# Editing a nanobody against bacterial glutaredoxin

The target, bacterial glutaredoxin: MTTLTLFTRERCHLCEEAHAALERVRARLPFELAVVDLDREAGPEKRALYDWEVPVVELDGRKIMKYRVDERRLERLLSGPE

The starting nanobody, numbered sequentially along its chain: EVQLVESGGGLVQPGRSLTLSCAASGSISSSDVMGWYRQAPGKQRELVAAIVESVTVYADSVKGRFTISRDNAKNSIYLQMNSLRPEDTALYYCARRIPRLGNEKYWGQGTQVTVSS

Backbone model:
């Protein structure tokens, strides 16, 4: 089961939109979703790296998207090589 | 009122060094997200280096050449830029986010760094 991590922030409209897009994809292709508040739950490295870029989506510790979720690209990534 | 003032830019030859400084109005905290960003003509602004607490991060293109540091007593951050390349030519901005004050990022006006023969 693939796990995606969404780094998010309170009172962030783009973050709400990204979360909704991930849930739409999850309704079609199963994956686990971990939601991490950047300011409260992430360590200083992620806070330093992602402060300008939230929302950020990671797959297996690697940033794959920022700002907005491209649902078609995500579906291709999740459906790619086994 | 949050103000950031960059200095230290200039015209230098490839291979040389520069130190950028950024003075903040008021006391800075280790929990503040401080950083340097740059924007070359026709390109998007990109992260160069950032510091939170004792942790520093760097863009891959500058690792090993640039060093960010913070001096809380002087309310300042610095960027030591060594082994400068023409590709480092850009307007360099200091940035600060104060988590307690919300999501707004405060920017300086920028200092120009030009690396050319």
């Amino acid at each position: 089961m693939t796990t995606l991590t969404l780094f998010t922030r309170e009172r962030c409209h783009l973050c709400e939109e990204a979360h909704a897009a991930l849930e739409r994809v999850r309704a079609r292709l199963p994956f686990e979703l971990a939601v991490v508040d950047l300011d409260r739950e992430a360590g200083p490295e992620k806070r330093a790296l992602y402060d300008w870029e939230v929302p950020v989506v990671e797959l297996d510790g690697r940033k794959i998207m920022k700002y907005r979720v491209d649902e078609r690209r995500l579906e291709r990534l999740l459906s790619g090589p086994e | 009122e949050v103000q950031l003032v960059e200095s230290g830019g200039g015209l230098v030859q490839p291979g040389r060094s520069l130190t950028l400084s950024c003075a903040a109005s008021g006391s800075i905290s280790s929990s503040d997200v401080m950083g340097w960003y740059r924007q070359a003509p026709g390109k998007q602004r990109e992260l160069v280096a950032a510091i939170v607490e004792s942790v520093t991060v760097y863009a891959d293109s500058v690792k090993g050449r640039f060093t960010i540091s913070r001096d809380n007593a002087k309310n300042s951050i610095y960027l030591q830029m060594n082994s400068l390349r023409p590709e480092d030519t850009a307007l360099y901005y200091c940035a600060r986010r104060i988590p307690r004050l919300g999501n707004e990022k405060y920017w300086g006006q920028g200092t120009q760094v030009t690396v050319s023969s």

All structures and effects on binding described here were computed predictions, not measurements.

## Trial 1: proline 99 to tryptophan, lysine 105 to glycine

With these edits in the binder's CDR3 loop, the modelled interface improved greatly, and the variant became the running best. Pro99 had made no steady contact, whereas Trp99 grazed target Arg47. Lys105 had formed a salt bridge with target Asp51 and rested against target Trp52; Gly105 only brushed that ring.

Elsewhere, target Arg47 lost its salt bridge to binder Glu53 but gained packing from binder Val33 and a hydrogen bond to the backbone of binder Ser31. Binder Leu47 reached target Leu49, and binder Arg97 lost its salt bridge to target Asp39. A closer fit may have outweighed the lost charge pairs, though neither edit could be credited alone.

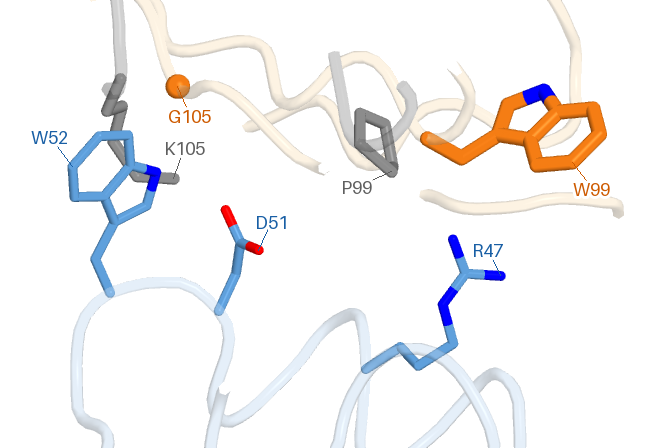
Proline 99 to tryptophan and lysine 105 to glycine, with old side chains gray, new ones orange, and target Arg47, Asp51 and Trp52 blue. In every panel, a dashed line is a polar contact in that particular model; some don't hold up in repeat predictions, and the text doesn't count them.

## Trial 2: serine 31 to leucine, valine 33 to arginine

This CDR1 pair scored far below the running best. Ser31 had hydrogen-bonded through its backbone to target Arg47, and Val33 had lain against target Arg47 and Asp51. The variant could not be placed reliably. A long, positive arginine may have crowded the valine's site and repelled target Arg47.

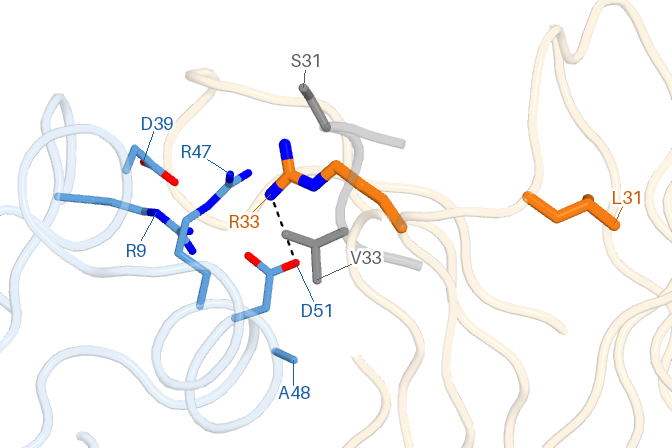
Serine 31 to leucine and valine 33 to arginine, with target Arg47, Ala48 and Asp51.

## Trial 3: valine 33 to phenylalanine, glycine 105 to methionine

Predicted affinity decreased sharply with these larger side chains in CDR1 and CDR3. Phe33 kept target Asp51 but exchanged target Arg47 for Ala48, while Met105 grazed target Asp51 instead of Trp52. The binder shifted, and its Leu47, Ala50 and Ala95 lost their packing against target Leu49, Ala48 and Trp52, respectively. The added bulk probably pried these surfaces apart.

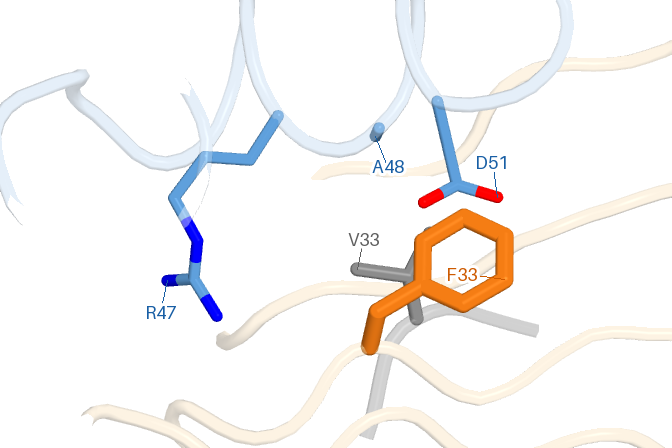
Valine 33 to phenylalanine, with target Arg47, Ala48 and Asp51.

## Trial 4: glutamate 53 to alanine, glycine 105 to tyrosine

The modelled interface deteriorated severely, leaving no trustworthy binding arrangement. Glu53 in CDR2 had lacked a steady contact, and Gly105 had only skimmed target Trp52. A tyrosine ring may not have fitted in the glycine's place, although an effect of the alanine could not be excluded.

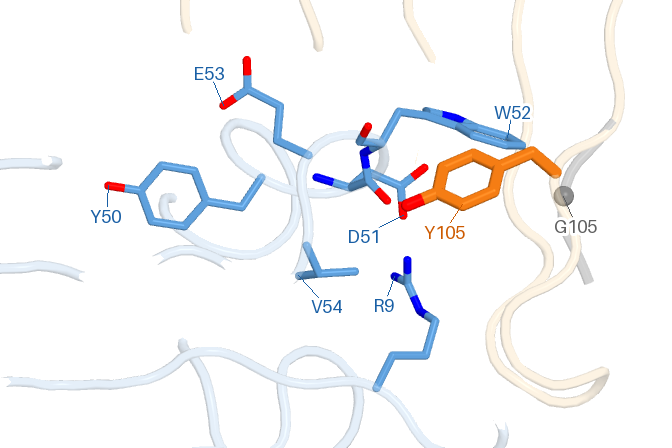
Glycine 105 to tyrosine, overlaid on the running best's pose, with target Asp51 and Trp52.

## Trial 5: valine 33 to leucine, valine 57 to threonine

These modest chemical changes scored far below the running best. Val33 had contacted target Arg47 and Asp51, and Val57 in CDR2 had covered Ala48 and Leu49 on a target helix. The new contacts were too uncertain to read. Leucine is longer than valine and threonine is more polar, so either could have disturbed a snug, nonpolar fit.

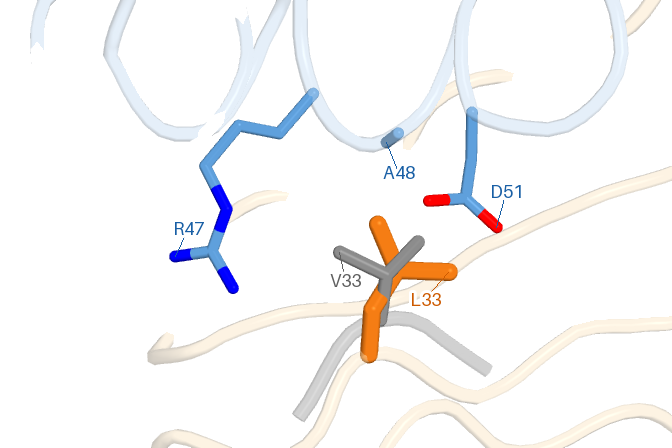
Valine 33 to leucine, with target Arg47, Ala48 and Asp51.

## Trial 6: valine 33 to arginine, isoleucine 98 to aspartate

A large decrease in predicted affinity followed, and the binder's position became uncertain. Arginine again replaced the compact valine beside target Arg47 and Asp51, plausibly crowding them. Ile98 had no steady target contact, but a charge there might have altered the shape of CDR3.

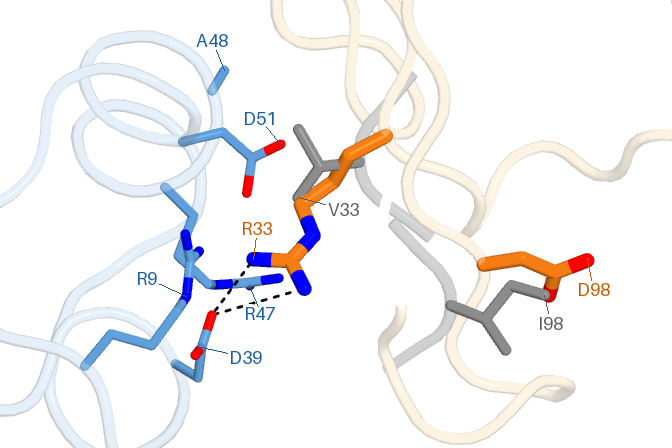
Valine 33 to arginine and isoleucine 98 to aspartate, with target Arg47, Ala48 and Asp51.

## Trial 7: valine 33 to phenylalanine, arginine 100 to threonine

The variant scored below the running best. Phe33 left target Arg47 and lay against target Ala48, Asp51 and Trp52, while binder Arg97 lost its hydrogen bond to the backbone of target Asp51. Position 100 in CDR3 made no steady contact before or after, so the bulky ring seemed the likelier cause.

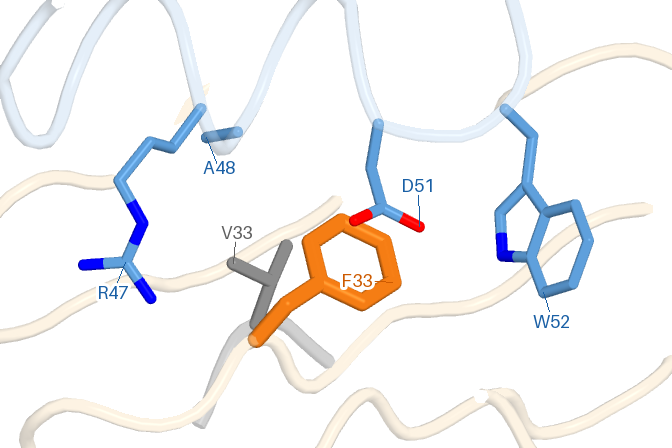
Valine 33 to phenylalanine, with target Arg47, Ala48, Asp51 and Trp52.

## Trial 8: isoleucine 51 to tyrosine, arginine 97 to glutamate

Predicted affinity decreased steeply, and no dependable complex emerged. Arg97 in CDR3 had held target Asp51 through a salt bridge and a hydrogen bond to its backbone, while packing against target Arg9 and Trp52. Glutamate would be expected to repel that aspartate. Binder Ile51 in CDR2 had no steady contact, though tyrosine there could have disturbed the nanobody's own packing.

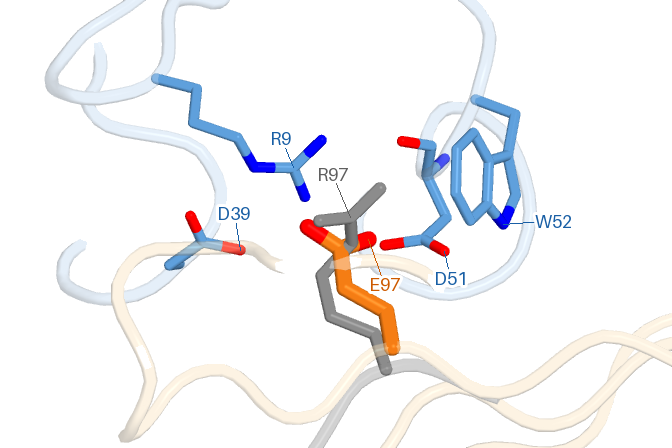
Arginine 97 to glutamate, overlaid on the running best's pose, with target Arg9, Asp39, Asp51 and Trp52.

## Trial 9: valine 52 to glutamate, valine 55 to threonine

With these polar replacements in CDR2, the modelled interface deteriorated greatly. Val52 had sat against target Pro44 and Ala48, and Val55 against target Pro44 and Glu45. The variant had no reliable placement. This face of the helix probably favored nonpolar partners, and the new glutamate may also have been repelled by target Glu45.

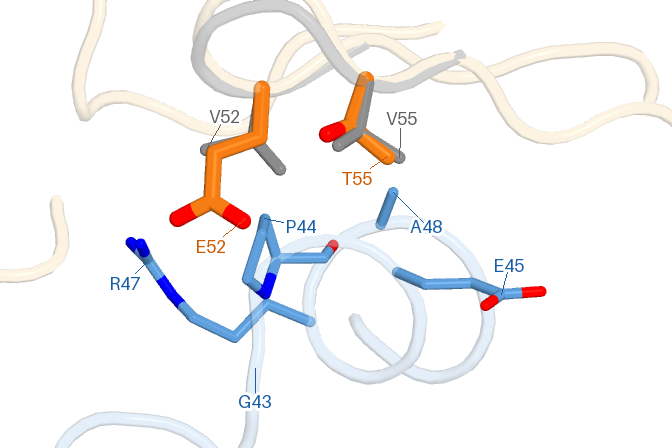
Valine 52 to glutamate and valine 55 to threonine, overlaid on the running best's pose, with target Pro44, Glu45 and Ala48.

## Trial 10: valine 33 to proline, asparagine 103 to aspartate

This pair scored far below the running best. Pro33 retained target Asp51 but lost target Arg47, which instead met binder Val52 and Glu53. In CDR3, Asn103 had touched and hydrogen-bonded to target Asp39, whereas Asp103 made no steady contact. Replacing a hydrogen-bond donor with a negative charge likely suited that acidic neighbor poorly.

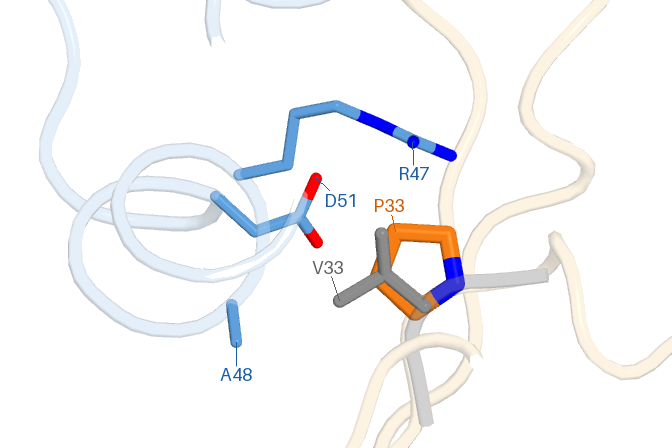
Valine 33 to proline, with target Arg47, Ala48 and Asp51.

## Trial 11: arginine 100 to serine, glycine 102 to serine

Predicted affinity increased, and both CDR3 serines were carried forward in the new running best. Neither position had made a steady contact before. Now the backbone of Ser100 hydrogen-bonded to target Arg40, and that of Ser102 to target Arg11. Binder Trp99 also settled against target Arg40, although binder Asn103 lost its hydrogen bond to target Asp39.

Because the new bonds used the binder's backbone, the serines may have acted indirectly. Removing a positive charge could have eased the approach to the target's arginines, and replacing glycine could have steadied the loop.

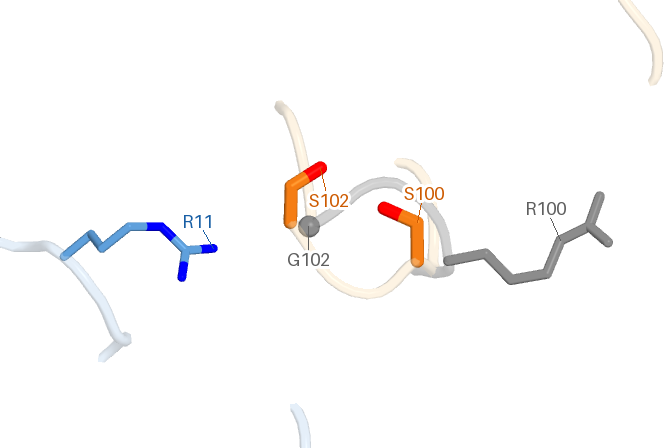
Arginine 100 to serine and glycine 102 to serine, with target Arg11.

## Trial 12: tryptophan 99 to glutamate, asparagine 103 to threonine

The modelled interface deteriorated with these CDR3 edits. Trp99 had lain against target Arg40 and Arg47, but Glu99 held neither, despite its complementary charge. Position 103 moved from target Asp39 to Glu10 and Arg11, and binder Ser100 lost its bond to target Arg40. Arginine's flat, charged end can stack on an aromatic ring, which may explain why an acid did not substitute.

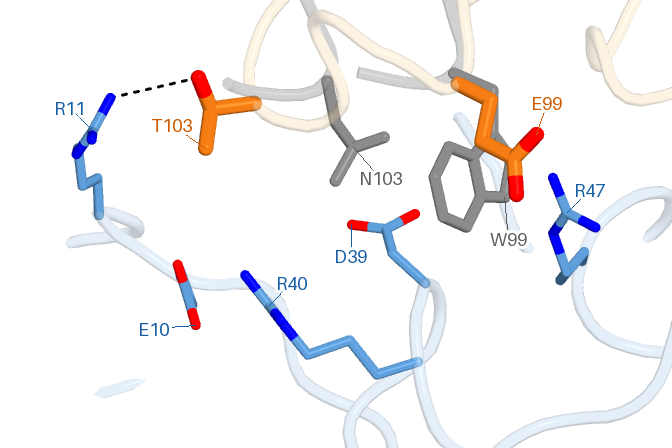
Tryptophan 99 to glutamate and asparagine 103 to threonine, with target Glu10, Arg11, Asp39, Arg40 and Arg47.

## Trial 13: serine 31 to aspartate, valine 33 to threonine

These CDR1 edits brought a large decrease in predicted affinity. Asp31 preserved the backbone hydrogen bond to target Arg47, while Thr33 kept target Asp51 but traded Arg47 for Trp52. Farther away, binder Trp99 and Ser100 released target Arg40, and binder Asn103 left target Asp39. Since threonine is about valine's size, added polarity or charge seemed a likelier cause than bulk.

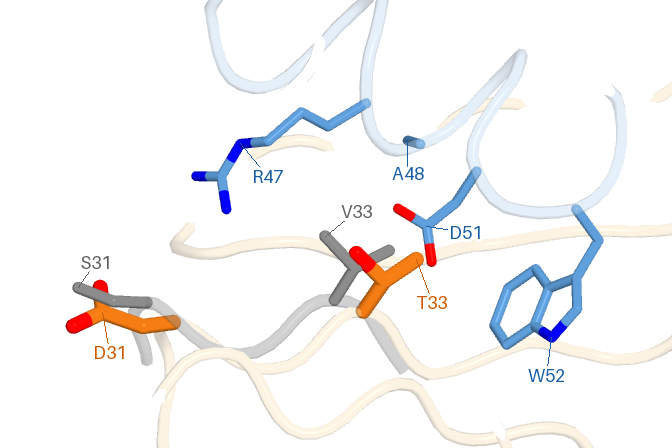
Serine 31 to aspartate and valine 33 to threonine, with target Arg47, Asp51 and Trp52.

## Trial 14: tryptophan 99 to proline, glycine 105 to proline

With both prolines in CDR3, the design scored far below the running best. Pro99 lost target Arg40 and only grazed target Arg47. Pro105 made fuller contact with target Trp52 than glycine had, but binder Ala95 and Arg97 lost their packing on that ring. Both the missing tryptophan and a more constrained backbone may have contributed.

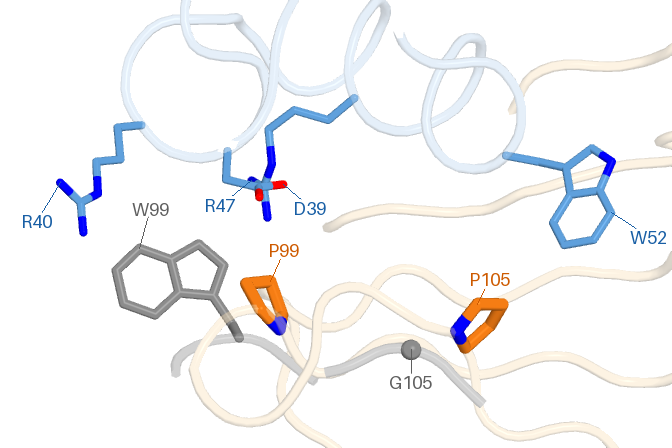
Tryptophan 99 to proline and glycine 105 to proline, with target Arg40, Arg47 and Trp52.

## Trial 15: valine 55 to tryptophan, asparagine 103 to tyrosine

Predicted affinity decreased with these aromatic replacements. Trp55 in CDR2 met target Pro44 and Glu45, just as valine had. Tyr103 kept target Asp39 and reached target Arg40, which lost its contacts with binder Trp99 and Ser100. The tyrosine may have competed with its own loop for that arginine.

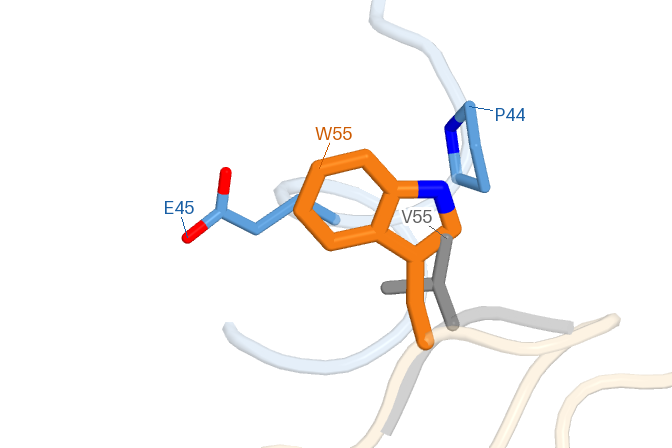
Valine 55 to tryptophan, with target Pro44 and Glu45.

## Trial 16: valine 33 to lysine, arginine 97 to glutamate

The modelled interface deteriorated drastically, and the binder could not be positioned with confidence. Val33 and Arg97 had both contacted target Asp51. Lysine might in principle have supplied a replacement positive charge, but it apparently could not offset a glutamate near that aspartate and the loss of valine's compact shape.

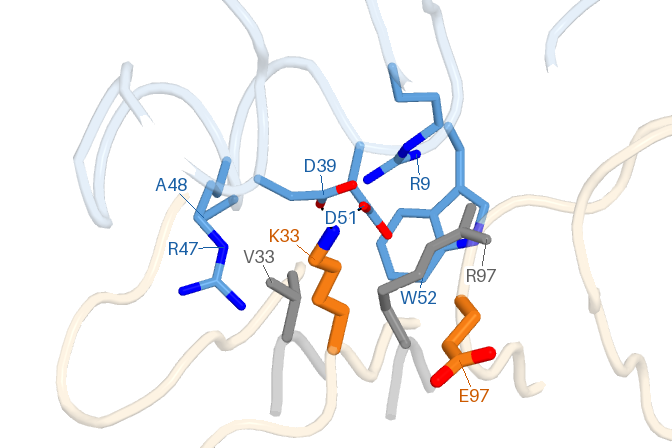
Valine 33 to lysine and arginine 97 to glutamate, with target Arg47, Asp51 and Trp52.

## Trial 17: arginine 97 to valine, asparagine 103 to tryptophan

This CDR3 variant scored far below the running best, with no credible binding geometry. Valine removed the like charge near target Arg9, but could not reproduce arginine's salt bridge to target Asp51. That suggested the bridge was worth the nearby repulsion, although a bulky Trp103 replacing the asparagine beside target Asp39 could also have been responsible.

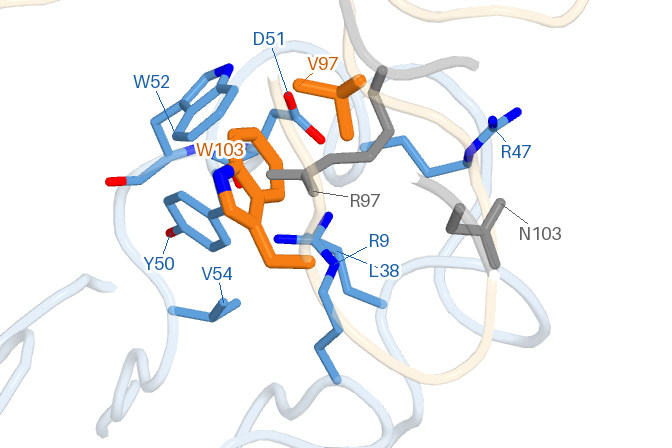
Arginine 97 to valine and asparagine 103 to tryptophan, overlaid on the running best's pose, with target Arg9, Asp51 and Trp52.

## Trial 18: valine 55 to phenylalanine, tryptophan 99 to tyrosine

Together these edits decreased predicted affinity. Phe55 retained valine's contacts with target Pro44 and Glu45. Tyr99 stayed against target Arg47 but no longer reached target Arg40, perhaps because its smaller ring could not span both arginines.

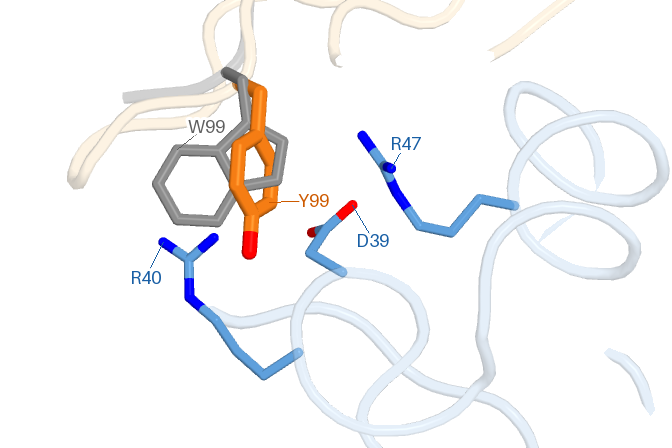
Tryptophan 99 to tyrosine, with target Asp39, Arg40 and Arg47.

## Trial 19: arginine 96 to tyrosine, serine 100 to threonine

The modelled interface deteriorated greatly after these CDR3 edits. Tyr96 only brushed target Trp52, as arginine had. Thr100 lost the backbone hydrogen bond to target Arg40, and binder Trp99 also left that residue. The loop may have changed shape, but the contacts did not fully explain so large a decline.

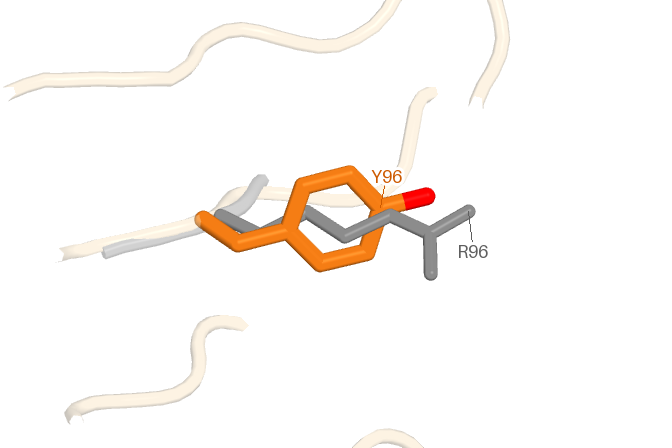
Arginine 96 to tyrosine, with no target residue near enough to be drawn.

## The overall best design

The best design came from trial 11 and scored far above the start. It carried proline 99 to tryptophan, arginine 100 to serine, glycine 102 to serine and lysine 105 to glycine, and its interface was predicted with confidence.

Its sequence: EVQLVESGGGLVQPGRSLTLSCAASGSISSSDVMGWYRQAPGKQRELVAAIVESVTVYADSVKGRFTISRDNAKNSIYLQMNSLRPEDTALYYCARRIWSLSNEGYWGQGTQVTVSS

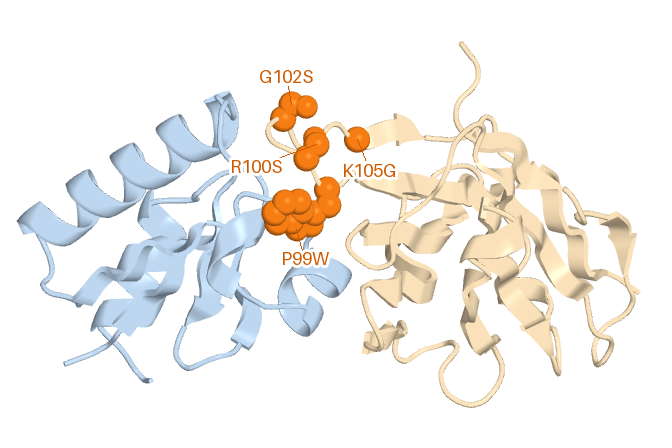
The whole final complex, with the target pale blue, the binder pale orange and side chains that differ from the start as orange spheres.

## What this target wants from a binder

Because edits came in pairs, preferences at single positions remained inferences. The predictions favored arginine at binder position 97 to engage target Asp51, with binder Tyr37, Ala95 and Trp107 gathered around target Trp52. They also favored compact, nonpolar side chains along the target helix from Pro44 to Leu49, supplied by binder Val33, Ala50, Val52, Val55 and Val57. Every variant that replaced Val33 scored lower, whether the newcomer was larger, polar, charged or proline.

In CDR3, the predictions favored a broad tryptophan ring at 99 against target Arg40 and Arg47, serines at 100 and 102 with their backbones bonded to target Arg40 and Arg11, asparagine at 103 beside target Asp39, and glycine at 105. They disfavored designs that removed the binder's positive charge at 97, added bulk at 33, 55, 103 or 105, made the CDR2 valines polar, or placed an acid at 99 or 103.